# An antibody Fv against mannose-6-phosphate isomerase

The surface that the binder covered on bacterial mannose-6-phosphate isomerase consisted mainly of neighbouring loops, together with parts of the strands beside them. The loops were rich in glycine and proline, offering exposed backbone for hydrogen bonds and small nonpolar faces for packing.

Target sequence: MDRVEREARPWGGFEVLHEEAGFKVKRIEITPGERISLQLHRHRSEHWFVVLGEGLAITGNQETSVSPGASLDIGRNVKHRIENTGQCPLVFIEVQFGEVLDEGDLVRLEDDYGRAT

Starting Fv: VH: EVQLVESGGGLVQPGGSLRLSCAASGFTETKYTDNWVRQAPGKGLEWVSWISRSGINSYYADSVKGRFTISRDNAKNSLSLQMNSLRDEDTAVYYCARSIYSSLSFGMSVWGQGTTVTVSS VL: DIQMTQSPSSVSASVGDRVTITCRASQGINNFLAWYQQKPGKAPKFLIYAASNLQSGVPSRFSGSGSGTDFTLTISSLQPEDFATYYCLQGYGQTSTFGGGTKVEIK

Predicted complex (target, then binder):
């Protein structure tokens, strides 16, 4: 069994569960009261499925409260963010699909941790 | 080692204000929240407030909402609790505590020794 | 808001006895339940996280179980140093709630 790679981020972290030409699956965990950057991707789309916790998601101009079982579709060039609004880990599965799936396909628009500019 | 040290407790009249501080040192963890917890004389523990590491989100117990403000200064590794409109029932020992998160953990794992606030006429 | 009902409020027991303390949540909290021990004049001590995991340095006579709404702390063989008050804490959602506490007195 291959070791699942974990990557730390200021807001939590993620594990790549599977990666193959055309799609990548990640388990993403957000620490209570933190959020990922407001961001978009040029060359991929994403699907989010929430498995634990409570949050507030932004997709384009929409704000959506999320809880276990919630799902969202995110197209190319659509700004998005998710915030953990609870006190337990917010965990969701992200399926990425498209032409470019590396972590460098990322445009940060706002960031709580000083990584946007 | 890791340490939390509260300060700023004292005697204050009802309707007064007081600011508590908590100095953090020795921590290497990057996934945490900070809490204030109080205990009135002879009573159980009462959670008061928590704040995210970034300081963007904070939450309060109903008993203190609107009167207390939690804040942090990450450059100084300090946590504060501004207490306004104090009442007799706010008399307690106040603890700061850190909840450290791993992928499977939850709970306030590090506590200070407390600072005493007495609200009396 | 999630209410935590802790019982019993007190118990008297002898050294060597098995002691069981329960907490019931007013709604499901998965396993986001912690247990604390507090001795007079001291800060609380973290015993158990995620309902059943012993914190490092906690004696193996302590154990926790449960998920959802019903949780139990067990001391399998009570020792003199276990005289204390025990609290559960839920950390599900935006706020936290302690149980009312259980004072364990050694006969």
């Amino acid at each position: 069994m291959d070791r699942v790679e974990r990557e730390a981020r200021p807001w939590g972290g993620f594990e790549v569960l599977h990666e193959e030409a055309g799609f990548k699956v990640k388990r993403i965990e957000i620490t209570p009261g933190e959020r990922i950057s407001l961001q978009l991707h040029r060359h991929r789309s994403e699907h989010w499925f929430v498995v634990l916790g409570e949050g507030l998601a932004i997709t384009g101009n929409q704000e959506t409260s999320v809880s276990p079982g919630a799902s969202l579709d995110i197209g190319r060039n659509v700004k998005h963010r998710i915030e953990n609004t609870g006190q337990c880990p917010l965990v969701f599965i992200e399926v990425q699909f498209g032409e470019v799936l590396d972590e460098g396909d990322l445009v940060r628009l706002e960031d709580d941790y000083g990584r946007a500019t | 080692e890791v340490q939390l040290v509260e300060s700023g407790g004292g005697l204050v009249q009802p309707g007064g204000s007081l600011r508590l501080s908590c100095a953090a040192s020795g921590f290497t963890e990057t996934k945490y929240t900070d809490n204030w917890v109080r205990q009135a004389p002879g009573k159980g523990l009462e959670w008061v407030s928590w704040i995210s590491r970034s300081g963007i989100n904070s939450y309060y117990a109903d008993s203190v909402k609107g009167r207390f403000t939690i804040s942090r200064d990450n450059a100084k590794n300090s946590l504060s609790l501004q207490m306004n409109s104090l009442r007799d029932e706010d008399t307690a020992v106040y603890y700061c505590a850190r909840s450290i998160y791993s992928s499977l953990s939850f709970g306030m794992s590090v506590w200070g020794q407390g600072t005493t606030v007495t609200v009396s006429s | 808001d999630i209410q935590m009902t802790q019982s019993p409020s007190s118990v008297s027991a002898s050294v060597g006895d098995r002691v069981t303390i329960t907490c019931r949540a007013s709604q499901g909290i998965n396993n986001f339940l912690a247990w604390y021990q507090q001795k007079p004049g001291k800060a609380p001590k973290f015993l158990i996280y995620a309902a059943s995991n012993l914190q490092s340095g906690v004696p193996s006579r302590f154990s926790g179980s449960g998920s959802g709404t019903d949780f139990t702390l067990t001391i399998s063989s009570l020792q003199p140093e276990d005289f204390a008050t025990y609290y559960c804490l839920q950390g599900y959602g935006q706020t936290s709630t302690f149980g009312g506490g259980t004072k364990v007195e050694i006969k």

All structures and outcomes described here were predicted by a model, and none was measured experimentally. Binder residues carry the prefix HC (heavy chain) or LC (light chain), and numbering runs sequentially along each chain.

In the starting design, CDR-H2 lay against the target's Pro32, Gly33 and Glu34, while CDR-L3 met the target loop from Thr85 to Pro89. Each round mutated the running best, initially the starting design, and was compared with it. Mutations were carried forward only when the variant came out ahead.

## Around the target's Pro32 and Gln87

Round 1 introduced HC Trp50→Glu in CDR-H2, where the tryptophan had rested against the target's Pro32, Gly33 and Gln87. The variant came out far behind in the prediction and could not be placed reliably on the target. The broad indole ring had spanned two target loops, a role that a smaller, charged side chain probably could not fill.

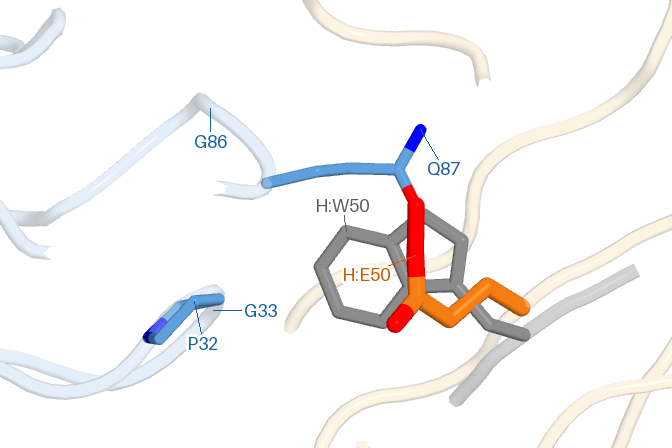
HC Trp50→Glu beside target Pro32, Gly33, Gly86 and Gln87, with the old side chain in gray, the new one in orange and target residues in blue. Here and below, any dashes link polar atoms that lie close in one sampled model; the text counts only contacts that most of the models share.

In round 2, LC Ser96→Arg replaced a CDR-L3 serine that hydrogen-bonded to the target's Gln87. This put the design far behind the running best, with no dependable binding geometry. Arginine may have been too bulky, or its charge too costly to bury, where a small hydroxyl had fitted.

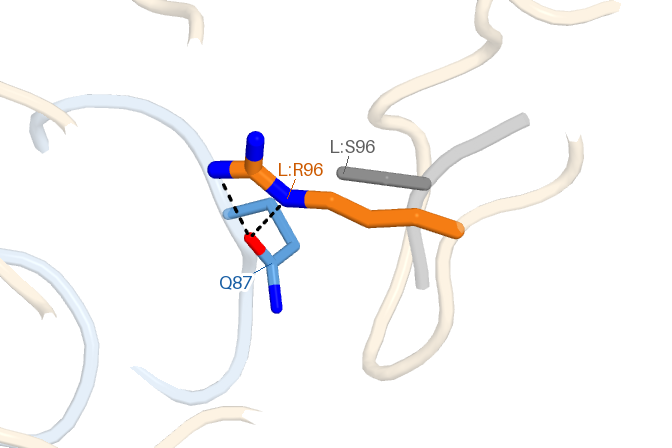
LC Ser96→Arg beside target Gln87.

Round 3 tested HC Tyr101→Arg in CDR-H3, whose ring had lain over the target's Thr31 and Pro32. The prediction placed the variant far behind. No trustworthy model of the complex emerged, but a positive charge was plausibly a poor match for this uncharged patch.

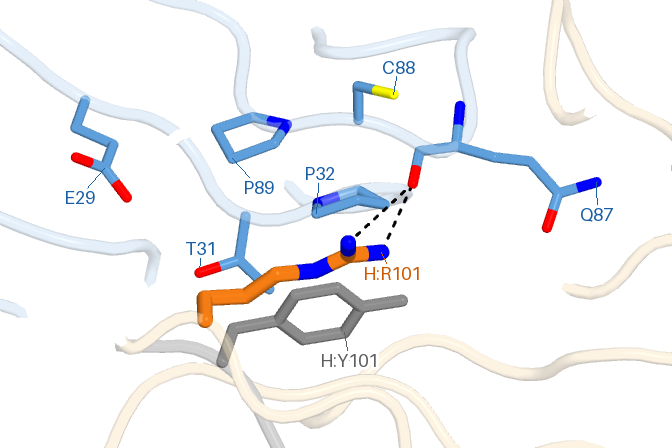
HC Tyr101→Arg with target Glu29, Thr31, Pro32, Gln87, Cys88 and Pro89.

The serine bonded to the target's Gln87 was changed again in round 4, through LC Ser96→Thr. The variant came out about level, so serine stayed. Threonine only grazed Gln87. Read alongside the arginine result, this suggested that a small, neutral side chain mattered more here than the hydrogen bond itself.

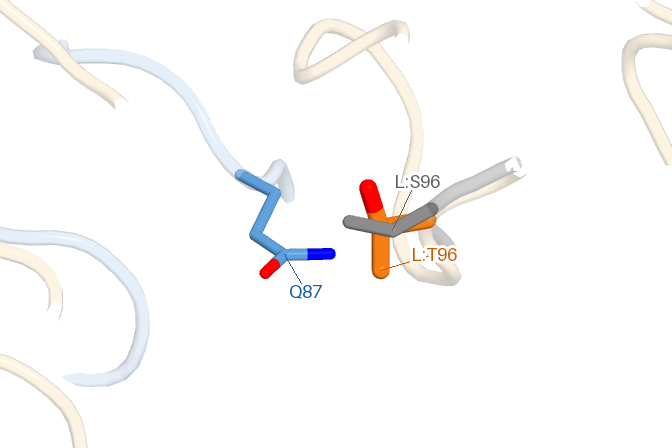
LC Ser96→Thr beside target Gln87.

Round 5 made HC Thr33→Glu in CDR-H1, at a residue that touched the target's Pro32. The prediction was essentially unchanged, and the mutation was not kept. Glutamate preserved the contact, while HC Arg53 gained packing against target Thr31 and the LC Gln94 backbone bonded to target Gln87. These additional contacts brought no evident advantage.

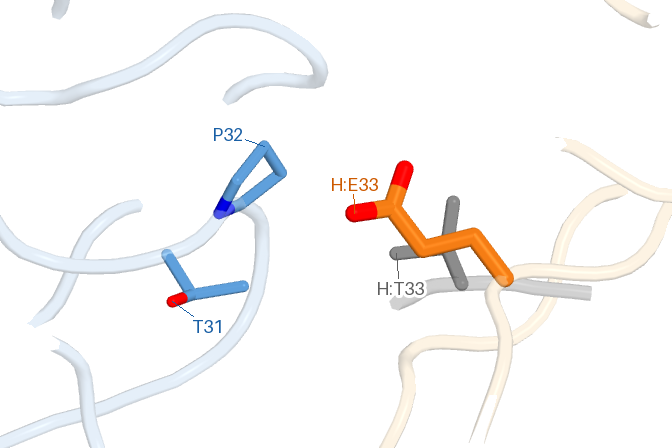
HC Thr33→Glu with target Thr31 and Pro32.

## The heavy chain along the target's Thr31 to Gly33

Round 6 combined HC Ser52→Thr with HC Tyr101→Gly. The serine had sat against the target's Gly33, and the tyrosine against its Thr31 and Pro32. Together the mutations left the design far behind, without a reliable placement. Glycine would have removed a packing surface and loosened CDR-H3, and threonine's extra methyl might have crowded Gly33, but the two effects could not be separated.

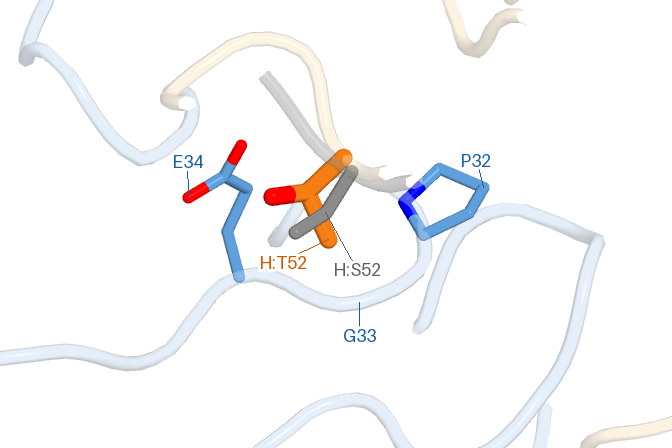
HC Ser52→Thr with target Pro32, Gly33 and Glu34.

Round 7 paired HC Asn57→Arg with HC Phe106→Tyr. The asparagine had touched the target's Gly33 and hydrogen-bonded to both its backbone and target Glu83, whereas the phenylalanine had made no lasting contact. The pair came out ahead in the prediction and was carried forward. HC Arg57 lay against Gly33 and Glu83 and formed a salt bridge with the latter, while HC Tyr106 settled against the target's Cys88 and Pro89. Both the charge pairing and the added packing could have helped, and this round alone did not apportion the gain.

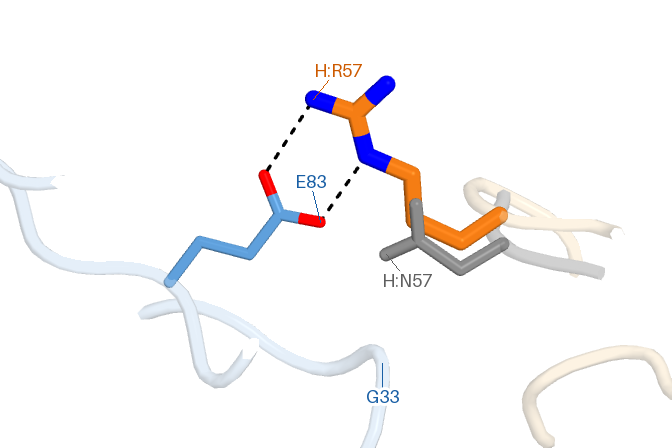
HC Asn57→Arg with target Gly33 and Glu83.

In round 8, HC Tyr101→Gln replaced the ring covering the target's Thr31 and Pro32. The variant finished roughly even with the new running best, and tyrosine was retained. Glutamine covered the same two residues, and HC Lys31 gained a hydrogen bond to the backbone of target Arg9. A neutral side chain of sufficient reach thus seemed adequate, although arginine and glycine had been tried in a different background.

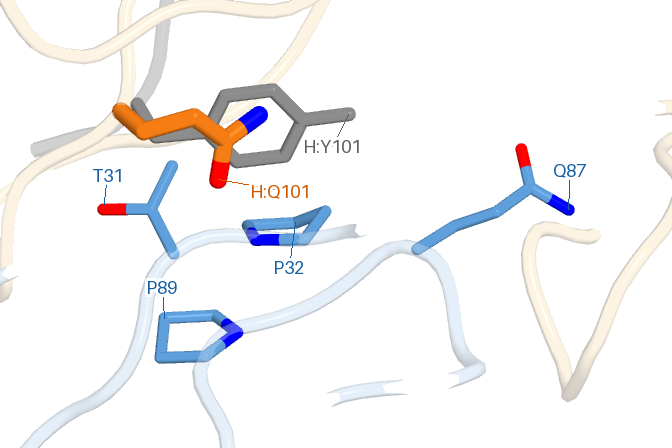
HC Tyr101→Gln with target Thr31, Pro32, Gln87 and Pro89.

Round 9 brought HC Lys31→His to CDR-H1, where the lysine had leaned on the target's Gly12. This design came out ahead and became the running best. Histidine hydrogen-bonded to the backbone of target Arg9 and Gly12 and packed against Gly12 and Thr31. Elsewhere, HC Tyr101 reached target Cys88, while HC Thr33 lost its contact with Pro32 and HC Ser52 its bond to the Gly33 backbone. A compact ring with two polar nitrogens probably suited this exposed backbone better than a flexible lysine did.

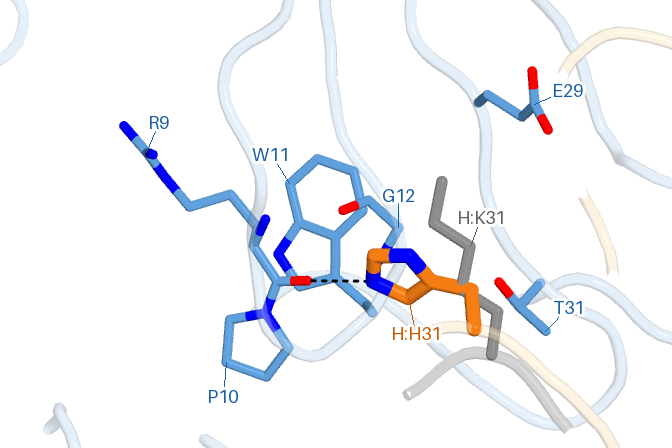
HC Lys31→His with target Arg9, Pro10, Trp11, Gly12, Glu29 and Thr31.

## CDR-H3 near the target's Leu52, Cys88 and Pro89

HC Leu104→Asp, in round 10, altered a residue that only brushed the target's Arg27 and Leu52. It moved the design neither ahead nor behind to any clear degree, and leucine remained. The aspartate found no stable partner, even with Arg27 nearby, which suggested a peripheral position.

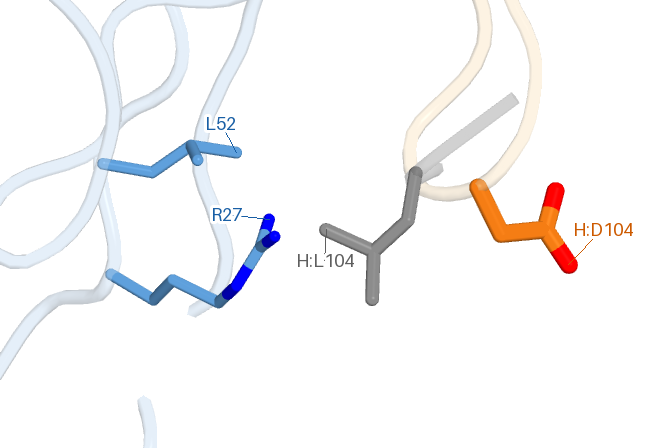
HC Leu104→Asp with target Arg27 and Leu52.

Round 11 tested HC Tyr106→His, exchanging the ring that lay against the target's Cys88 and Pro89. The variant fell behind in the prediction. Histidine held no persistent contact, and HC Tyr101 lost both its packing against Cys88 and a hydrogen bond to the target's Gln87 backbone. New contacts from HC Ser52, HC Ile56 and HC Tyr59 did not compensate, nor did relief of a close approach between HC Arg57 and the target's like-charged Arg35. The smaller, more polar ring probably covered this nonpolar patch less well.

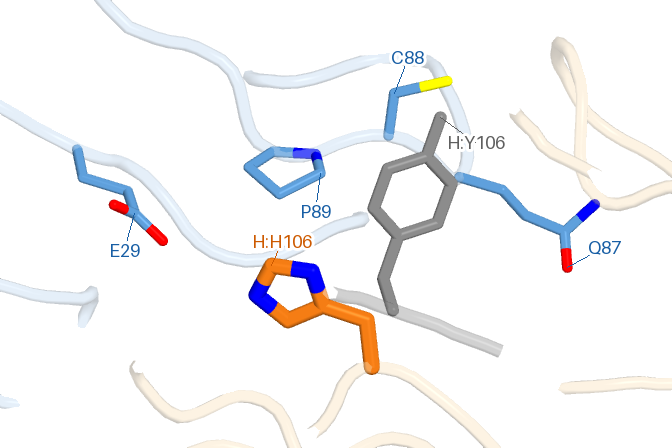
HC Tyr106→His with target Glu29, Gln87, Cys88 and Pro89.

## CDR-H2 and the target's glutamates

In round 12, HC Arg57→Lys changed the residue that touched the target's Gly33 and paired with its Glu83, close to its Arg35. The prediction put this variant far behind. Lysine kept both the packing and the salt bridge, so the local contacts did not explain the size of the loss. Farther away, HC Tyr101 left target Cys88, and LC Gly91 and LC Gly93 lost backbone bonds to target Gln87, although LC Gln94 gained one. Arginine's flat guanidinium group may have held an orientation on which those distant contacts depended.

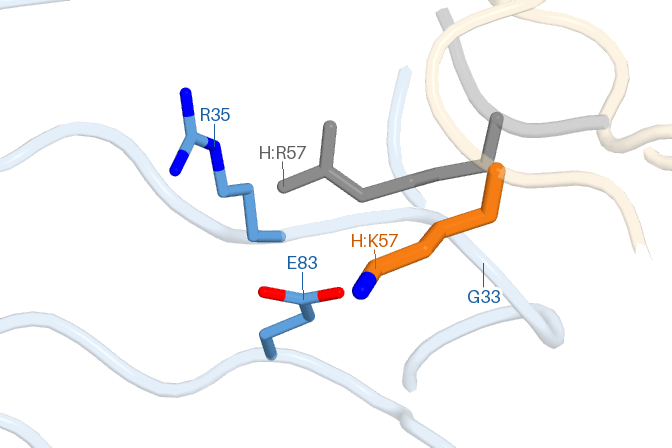
HC Arg57→Lys with target Gly33, Arg35 and Glu83.

Round 13 applied the same exchange, HC Arg53→Lys, to a residue whose backbone hydrogen-bonded to the target's Glu34. The two designs came out about level, and arginine stayed. Lysine made the same bond, as might be expected of a contact that did not use the side chain.

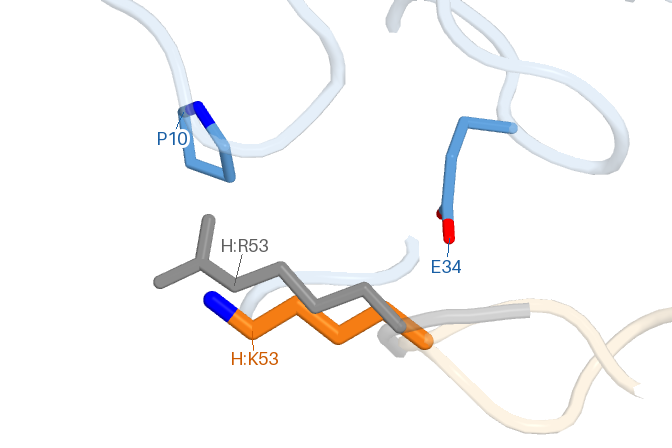
HC Arg53→Lys with target Pro10 and Glu34.

## From the target's Glu83 to Pro89

Round 14 introduced LC Gly91→Glu in CDR-L3, where the glycine backbone had bonded to the target's Gln87. The variant came out ahead in the prediction and took over as the running best. Glutamate kept that bond and also packed against Gln87. No salt bridge appeared, so the benefit probably arose from enclosing the glutamine more fully.

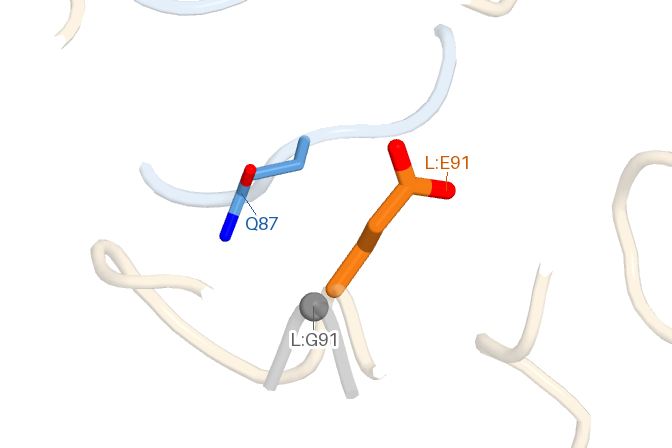
LC Gly91→Glu beside target Gln87.

With HC Arg57→His, round 15 again replaced the arginine that lay on the target's Gly33, near Arg35, and bridged to Glu83. The design landed far behind, and its position on the target was uncertain. Histidine, being shorter and mostly uncharged, probably could not reproduce the reach or geometry of the guanidinium group.

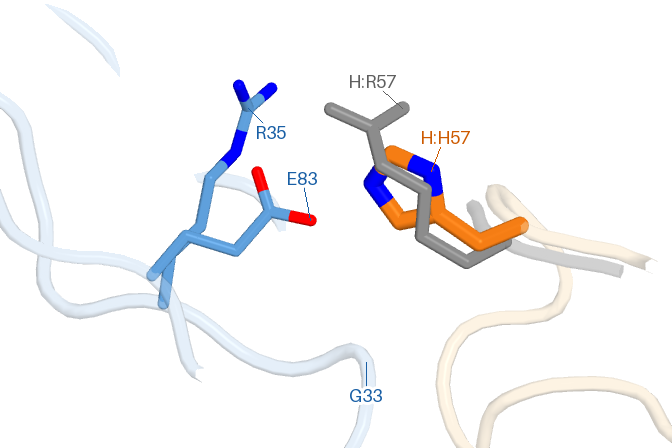
HC Arg57→His, overlaid on the earlier design's pose, with target Gly33, Arg35 and Glu83.

Round 16 joined HC Tyr106→Phe to LC Gly93→Glu. The tyrosine had covered the target's Cys88 and Pro89, and the glycine backbone had bonded to its Gln87. In the prediction, the pair came out far behind. Phenylalanine retained the packing, and LC Glu93 still bonded to Gln87 through its backbone but brought its charge close to the target's Glu54. HC Tyr101 lost contact with Cys88, and LC Glu91 lost its bond to Gln87. Repulsion or the loss of glycine's flexibility was a plausible cause, though a role for the missing tyrosine hydroxyl could not be excluded.

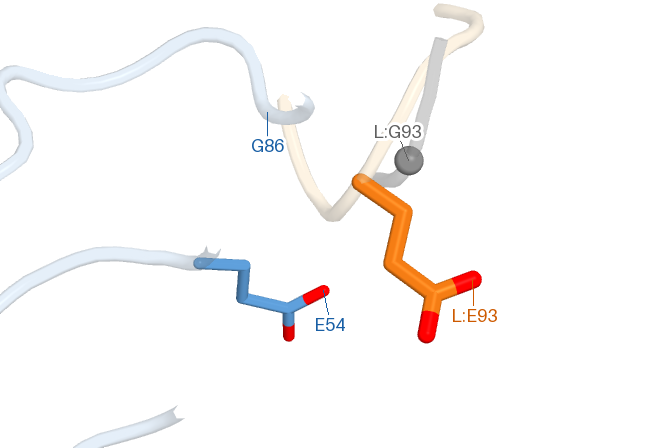
LC Gly93→Glu with target Glu54 and Gly86.

## The interface as a whole

The best design overall was that of round 14, carrying HC Lys31→His, HC Asn57→Arg, HC Phe106→Tyr and LC Gly91→Glu. It came out far ahead of the starting design in the prediction, and its interface was modelled with confidence.

Final Fv: VH: EVQLVESGGGLVQPGGSLRLSCAASGFTETHYTDNWVRQAPGKGLEWVSWISRSGIRSYYADSVKGRFTISRDNAKNSLSLQMNSLRDEDTAVYYCARSIYSSLSYGMSVWGQGTTVTVSS VL: DIQMTQSPSSVSASVGDRVTITCRASQGINNFLAWYQQKPGKAPKFLIYAASNLQSGVPSRFSGSGSGTDFTLTISSLQPEDFATYYCLQEYGQTSTFGGGTKVEIK

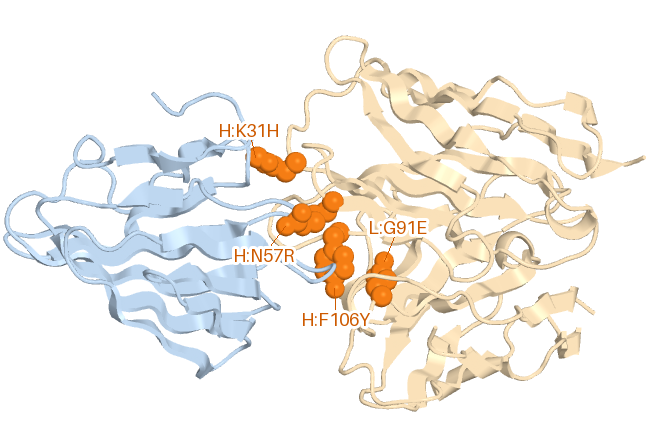
The whole final complex, with the target in pale blue, the binder in pale orange and the side chains that differ from the start as orange spheres.

Around the target's Pro32 and Gly33, the predictions favored a broad nonpolar surface at HC Trp50 and a sizeable neutral residue, tyrosine or glutamine, at HC position 101. Opposite target Glu83 they favored HC Arg57 specifically, since neither lysine nor histidine could stand in for it. The exposed backbone at target Arg9 and Gly12 suited the hydrogen-bonding ring of HC His31, and target Cys88 and Pro89 suited the large aromatic ring of HC Tyr106. Target Gln87 was best held by CDR-L3 backbone bonds, with a packing side chain at LC position 91 and a small residue at LC position 96.

The predictions disfavored glutamate at HC position 50, arginine at HC position 101 or LC position 96, and histidine at HC position 106. Paired mutations raised less certain warnings against removing the side chain at HC position 101 and placing an acid at LC position 93, near target Glu54. HC positions 33, 53 and 104 tolerated the substitutions tried but gained nothing from them.